Designing a minibinder for a Planctomycetota stress responsive protein

Our target is a stress responsive protein from Planctomycetota, possibly just one domain of it. The site we care about is a largely helical surface that continues through a loop into a strand.

Here is the target: MLSHAVYFTMKDKGSIKSLIESCRTHLTNHPGVLSFAVGTCASEYDRQVNDRDFDVALEIIFESHAAHDTYQTSDRHQQFIADNAEKWAQVRVFDVDVDTLERN

And here is the starting minibinder, 64 residues long: GKTYRFNLTEFQKERLLEIYKVIPGEFDYYAIDFEKIKKYKLVAKSKAGANLVKLLIKQIDANQ

Predicted starting complex, target first:
């Protein structure tokens, strides 16, 4: 089980909404996805430990590394990169081997 | 492995290098590399990488 989290900083903040729509269009409905979330920085949480240096966060839990790898090389993921890559000032990726997932 | 070679215009090369600076890990993952030869060449060593390069060039050309 893999948690794949991506934090984007945009060159132009006017592109935040279009990036989120592009995530919804291209990155949903992939095989082996257990959870899909995309959103913006909740900047009202501003304690010292809060990292607020991002505009859009994409957070996906895959059932396996194989499901993640299929997603990464998919045509829709390639189109997502091609449509949006020039809009990004920074991209940070956090891949986690999930030990525990509780679903209610 | 099949190797896919792309001869780039100067504009395409400049824009692809800018993208590479932001997401070098994606280029590595897709096995996309810039040859050190003075001619503007890009090499993809996977079908998925070649498809990504085609899509990037299409987007870059659309914005020219």
């Amino acid at each position: 089980m893999l948690s794949h989290a991506v934090y984007f900083t945009m060159k132009d903040k006017g592109s935040i909404k279009s990036l989120i729509e592009s995530c919804r269009t291209h990155l949903t409905n992939h095989p082996g996805v257990l959870s899909f979330a995309v959103g913006t920085c909740a900047s009202e949480y501003d304690r010292q430990v809060n990292d607020r240096d991002f505009d859009v966060a994409l957070e996906i839990i895959f059932e396996s590394h194989a499901a993640h790898d299929t997603y990464q090389t998919s045509d829709r993921h390639q189109q997502f990169i091609a449509d949006n890559a020039e809009k990004w000032a920074q991209v940070r990726v956090f891949d986690v081997d999930v030990d525990t997932l509780e679903r209610n | 492995g099949k190797t896919y070679r792309f001869n780039l215009t100067e504009f395409q090369k400049e824009r692809l290098l800018e993208i590479y600076k932001v997401i070098p890990g994606e280029f590595d993952y897709y096995a996309i590399d810039f040859e050190k030869i003075k001619k503007y060449k890009l090499v993809a060593k996977s079908k998925a990488g070649a498809n990504l390069v085609k899509l990037l060039i299409k987007q870059i050309d659309a914005n020219q």

Every structure and binding outcome here is a computed prediction, not a measurement.

The target's site runs from Asp69 to Val91. At the start, the binder's first helix and the following loop meet the stretch from Ala85 to Val91. Its second helix faces target Gln72, Thr73, His77, Gln78 and Ile81, and its third lies along Gln78 to Ala82. A script picks the substitutions, and we compare each variant with the current lead, the best design so far.

We begin with Q59K, in the binder's third helix, where Gln59 rests against target Ala82. With this substitution, predicted affinity rises. Lys59 lies against target Asp83 instead, and although no salt bridge appears, a positive charge probably suits that acidic neighbor. This variant becomes the current lead.

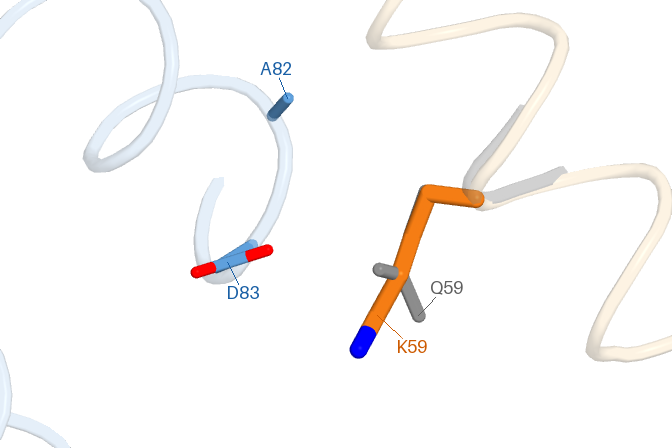
Q59K with target Ala82 and Asp83, showing the old side chain in gray, the new one in orange and target residues in blue. Only one of the repeated predictions is pictured each time, with dashes for its possible hydrogen bonds; the discussion ignores those that don't recur across predictions.

V22K changes a first-helix valine that touches target Trp88, Ala89 and Gln90. Here is the call: predicted binding is sharply down. No reliable arrangement of the complex emerges, so we have no new contacts to inspect. A long, charged side chain is plausibly a poor fit where a compact hydrophobic one sat. We keep Val22.

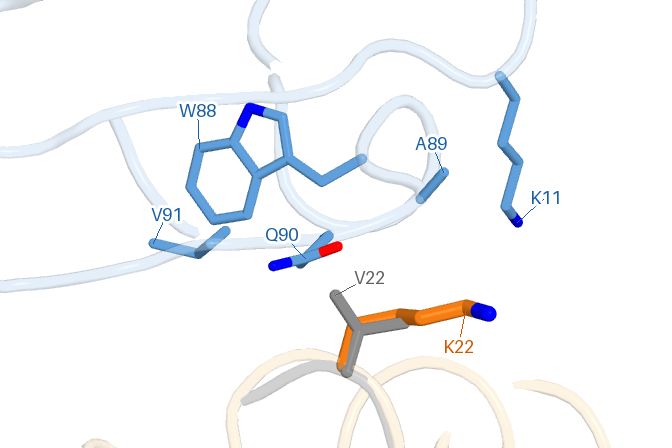
V22K with target Lys11, Trp88, Ala89, Gln90 and Val91.

Also in the first helix, R15K replaces an arginine that forms a salt bridge with target Glu86. This variant is expected to bind on par with the current lead. Lys15 makes no lasting contact, while binder Asn63 gains a hydrogen bond to Glu86 and binder Tyr30 meets target Thr73. The bridge may be dispensable, or those gains may offset its loss. Arg15 stays.

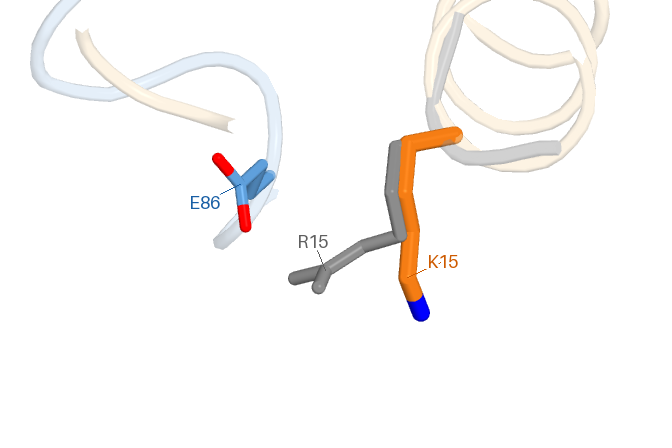
R15K beside target Glu86.

I60H alters a third-helix isoleucine that only grazes target Glu86. The change greatly decreases the binder's computed affinity, and the partners can no longer be placed together with confidence. So faint a contact doesn't explain that; perhaps isoleucine supports the binder's own fold. We keep Ile60.

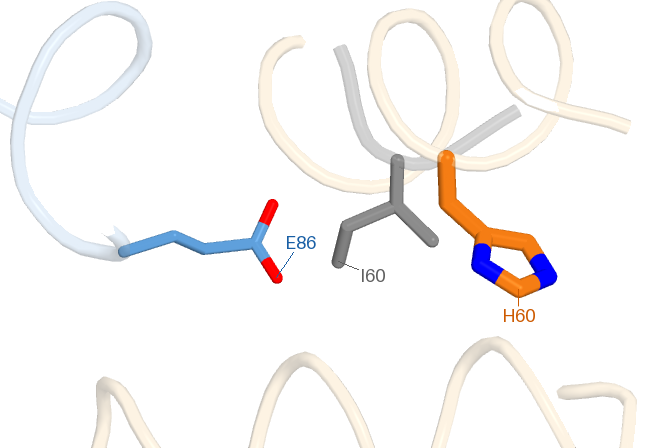
I60H laid onto the current lead's pose, near target Glu86.

Now look at I19S, where the binder's first-helix isoleucine lies across target Ala85 and Glu86. The prediction is much reduced binding, with no dependable docking. Serine is small and polar, so it probably cannot supply the nonpolar surface that isoleucine offers. The substitution is dropped.

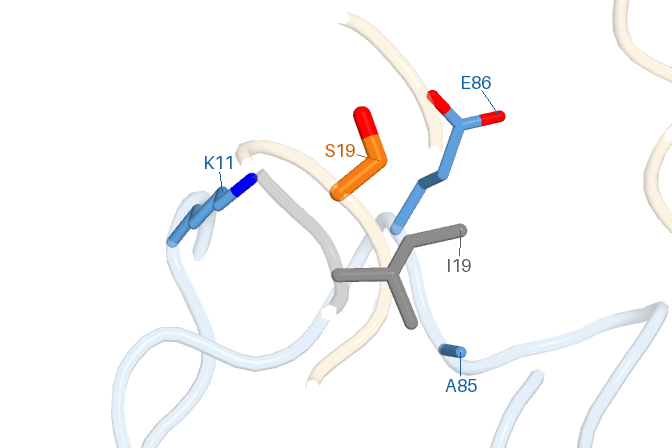
I19S overlaid on the current lead's pose, with target Lys11, Ala85 and Glu86.

K59R returns to the binder lysine beside target Asp83. It likely leaves complex formation about the same in the model. Arginine keeps that contact and adds a salt bridge with Asp83 and a hydrogen bond to its backbone, while binder Ala48 reaches target Thr73. But arginine also approaches target Lys87, and repulsion may cancel the gains. Lys59 stays.

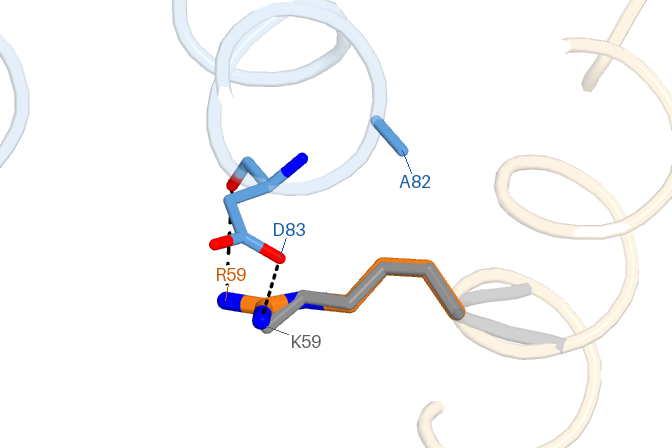
K59R with target Ala82 and Asp83.

F11R replaces a first-helix phenylalanine that has no persistent contact with the target. With F11R, modelled affinity rises. The binder's Arg11 has no such contact either, so the interface offers no explanation. An effect on the binder's own helix or overall charge is possible. We carry F11R forward alongside Q59K.

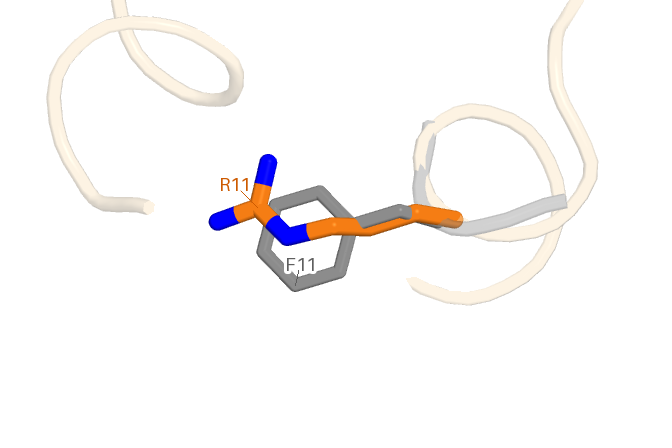
F11R, with no target residue close enough to draw.

In the second helix, Y30S replaces a tyrosine that hydrogen bonds to target His77 and the backbone of Gln72, and leans on Thr73, Gln78 and Ile81. The call here is that predicted binding is far down, and the binder's placement becomes uncertain. Serine keeps a hydroxyl, but presumably lacks both the reach for those hydrogen bonds and the ring's broad surface. Tyr30 remains.

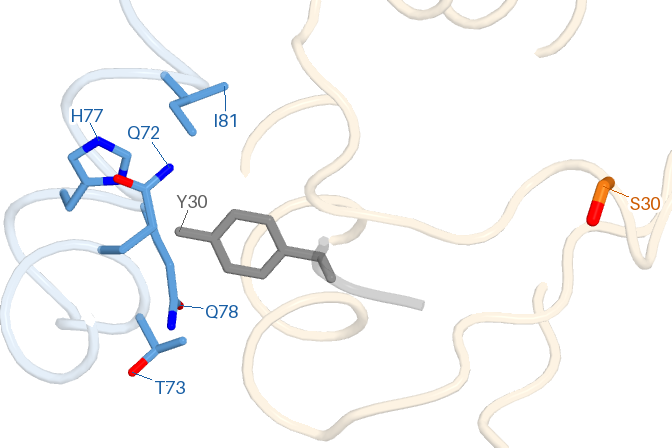
Y30S laid onto the current lead's pose, with target Gln72, Thr73, His77, Gln78 and Ile81.

I19R revisits the binder isoleucine that covers target Ala85 and Glu86. This variant is expected to bind far more weakly than the current lead, and it yields no trustworthy complex. Arginine could in principle pair with Glu86, but the position seems to need hydrophobic packing more than an opposite charge. We set it aside.

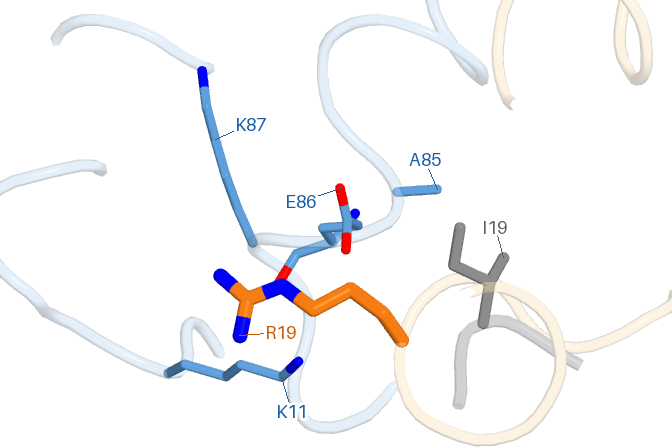
I19R overlaid on the current lead's pose, with target Lys11, Ala85, Glu86 and Lys87.

I19G removes that same side chain from its place against target Ala85 and Glu86. This change steeply decreases predicted affinity, again without a settled binding geometry. Glycine can destabilize a helix, but the simplest reading of serine, arginine and glycine together is that each loses isoleucine's hydrophobic fit. Ile19 stays.

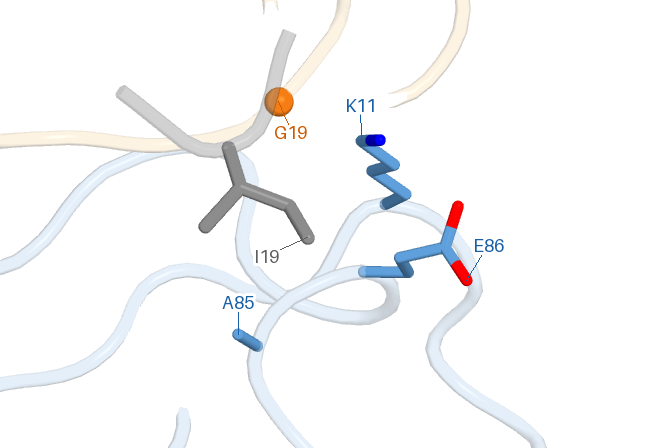
I19G laid onto the current lead's pose, with target Lys11, Ala85 and Glu86.

Look next at N51R, in the third helix, where asparagine touches and hydrogen bonds to target Gln78. The prediction is reduced binding. Arginine keeps both interactions and adds a salt bridge with target Asp75, and binder Ala48 gains a backbone hydrogen bond to Gln78. However, binder Tyr29 loses a hydrogen bond to target Asp69, and binder Tyr30 loses its hold on target His77 and Ile81. Those losses appear to outweigh the gains, and we keep Asn51.

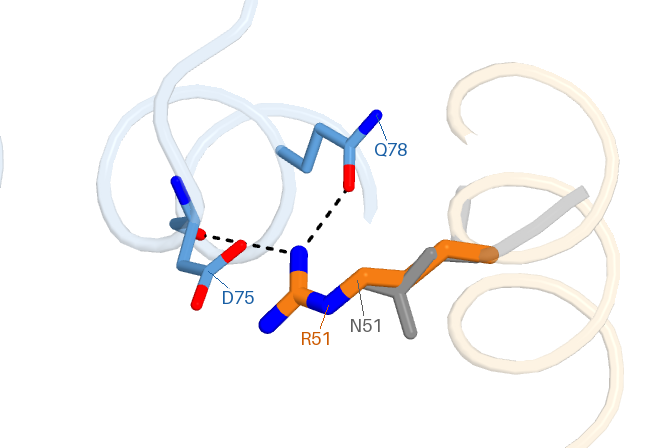
N51R with target Asp75 and Gln78.

Y40G changes a binder loop tyrosine that makes no consistent contact with the target. The model suggests it favors complex formation. Gly40 makes none either, so contacts can't account for this; glycine's flexibility might let the loop turn more comfortably. The current lead now carries F11R/Y40G/Q59K.

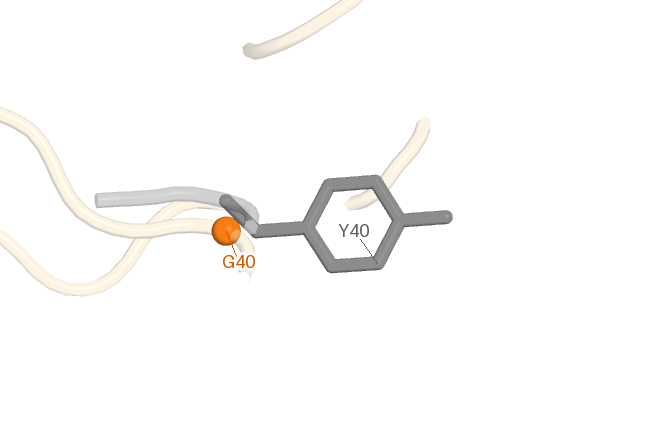
Y40G, with no target residue near enough to show.

E26K reverses the charge of a second-helix glutamate that sits against target Ile81. With E26K, predicted affinity falls a long way, and no credible bound arrangement is found. Contact with an uncharged isoleucine doesn't explain that, though the surroundings may tolerate a positive charge poorly. Glu26 stays.

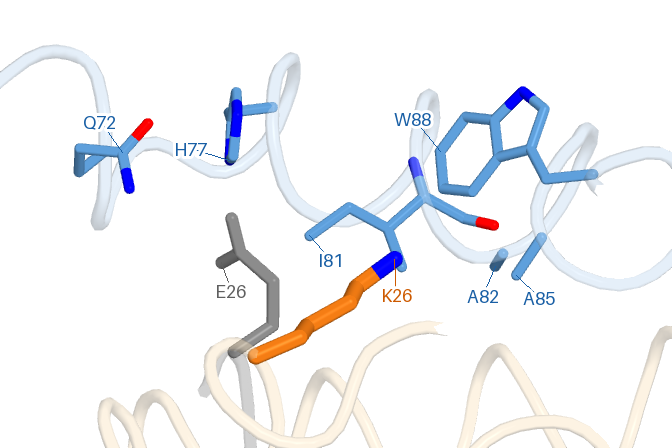
E26K overlaid on the current lead's pose, with target Gln72, His77, Ile81, Ala82, Ala85 and Trp88.

L52H replaces a third-helix leucine nestled against target Gln78 and Ile81. Here the computed call is binding sharply down. Histidine touches the same residues, and binder Glu18, Val22 and Lys59 gain contacts with target Lys11, Val91 and Ala82, respectively. Yet binder Tyr30 again loses target His77 and Ile81, suggesting that the polar ring disturbs the tyrosine's seating. We keep Leu52.

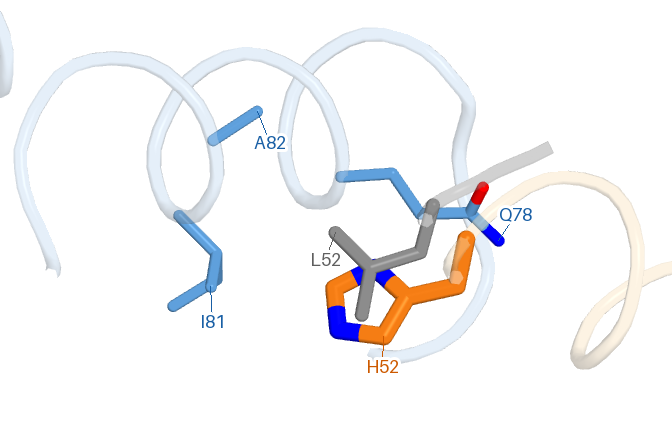
L52H with target Gln78, Ile81 and Ala82.

N7D sits in the binder's first strand, where asparagine has no regular partner on the target. We expect this variant to bind about as well as the current lead. Aspartate finds no partner either, which probably explains the indifference. It isn't carried forward.

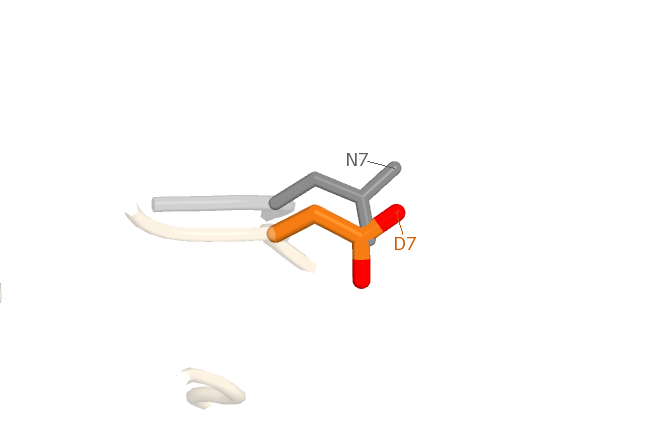
N7D, with no target residue within drawing range.

E26L returns to the binder glutamate against target Ile81. This change leaves predicted affinity essentially unaltered, and leucine makes the same contact. The negative charge therefore seems unnecessary, and the trouble with lysine more likely came from adding a positive one. The current lead keeps Glu26.

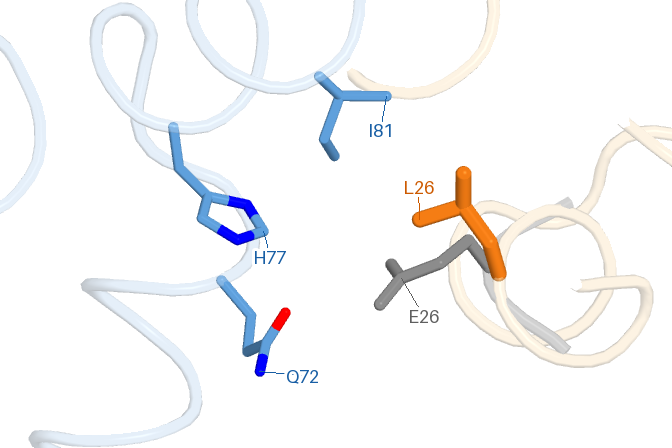
E26L with target Gln72, His77 and Ile81.

Consider K59D, which swaps the binder lysine next to target Asp83 for an aspartate. The prediction is greatly reduced binding. Asp59 loses that contact and sits near the like charge of target Glu86. Repulsion would fit the whole series: lysine and arginine fare best, neutral glutamine less well, and aspartate poorly. Lys59 stays.

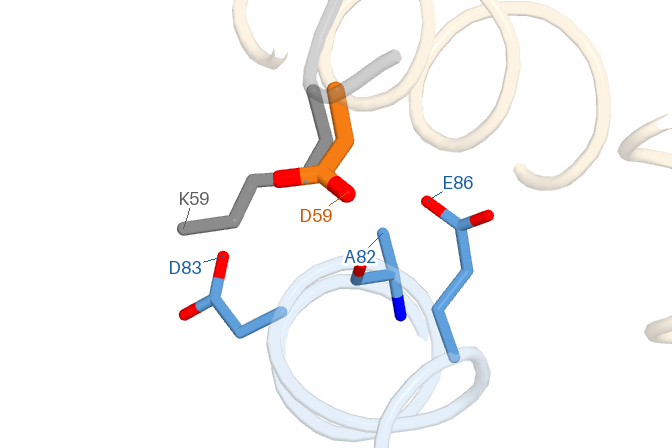
K59D with target Ala82, Asp83 and Glu86.

V22L enlarges the binder valine that meets target Trp88, Ala89 and Gln90. It is predicted to strongly disfavor complex formation. Leucine keeps Trp88 and Ala89 but loses Gln90, while binder Asn63 gains a hydrogen bond to target Glu86. Since both lysine and leucine fare badly, size and shape seem to matter beyond hydrophobicity. We keep Val22.

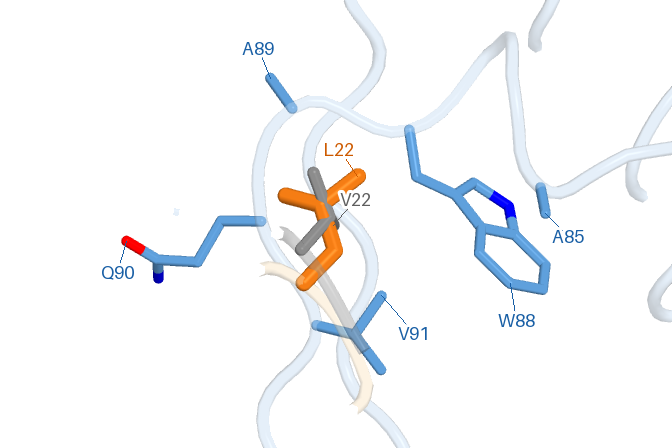
V22L with target Ala85, Trp88, Ala89, Gln90 and Val91.

L52W puts tryptophan in place of the binder leucine touching target Gln78 and Ile81. With L52W, modelled affinity falls steeply. Those contacts persist and binder Asn63 gains a hydrogen bond to target Glu86, but binder Tyr30 loses target Thr73, His77 and Ile81. As with histidine, a ring here probably crowds the tyrosine out of position. Leu52 stays.

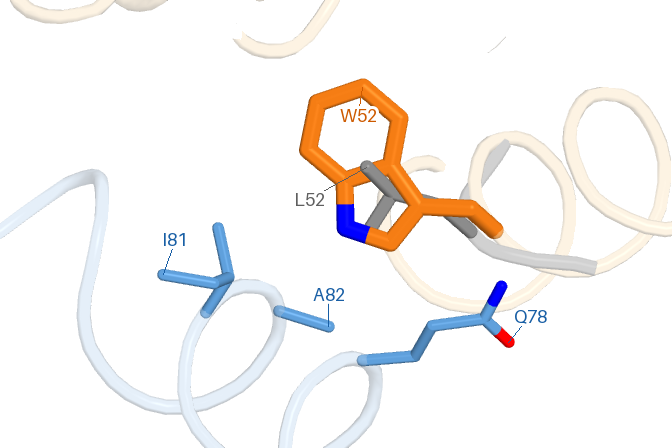
L52W with target Gln78, Ile81 and Ala82.

The best design overall, then, is F11R/Y40G/Q59K. It is predicted to bind far better than the starting design, and its interface is modelled with confidence.

Here is its sequence: GKTYRFNLTERQKERLLEIYKVIPGEFDYYAIDFEKIKKGKLVAKSKAGANLVKLLIKKIDANQ

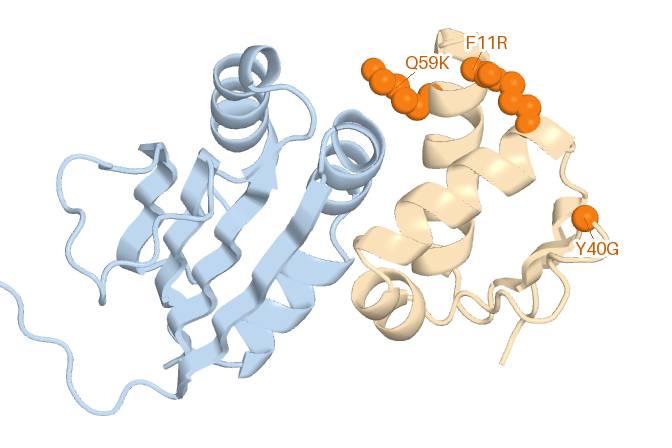
The whole final complex, with the target in pale blue, the binder in pale orange and the side chains that differ from the start as orange spheres.

So what does this target want from a binder? The predictions favor a tyrosine at binder position 30, hydrogen bonded to target His77 and the Gln72 backbone, with its ring against Ile81. They favor leucine at binder position 52, hydrophobic isoleucine at 19 against target Ala85 and Glu86, and compact valine at 22 beside target Trp88. Binder position 59 does best with a positive charge near target Asp83. Binder Ile23, Tyr29, Leu55 and Leu56 also line the interface, though none was varied.

There is some latitude at binder position 15, which accepts arginine or lysine, and at 26, which accepts glutamate or leucine. The predictions also favor the binder's Arg11, Gly40 and Ile60, for reasons the contacts don't reveal.

On the binder, they argue against small or charged replacements at 19, longer side chains at 22, lysine at 26, serine at 30, aromatic rings at 52 and a negative charge at 59. They also argue against gaining new contacts at the expense of Tyr30: even with an added salt bridge, variants that loosen that tyrosine are predicted to bind more weakly.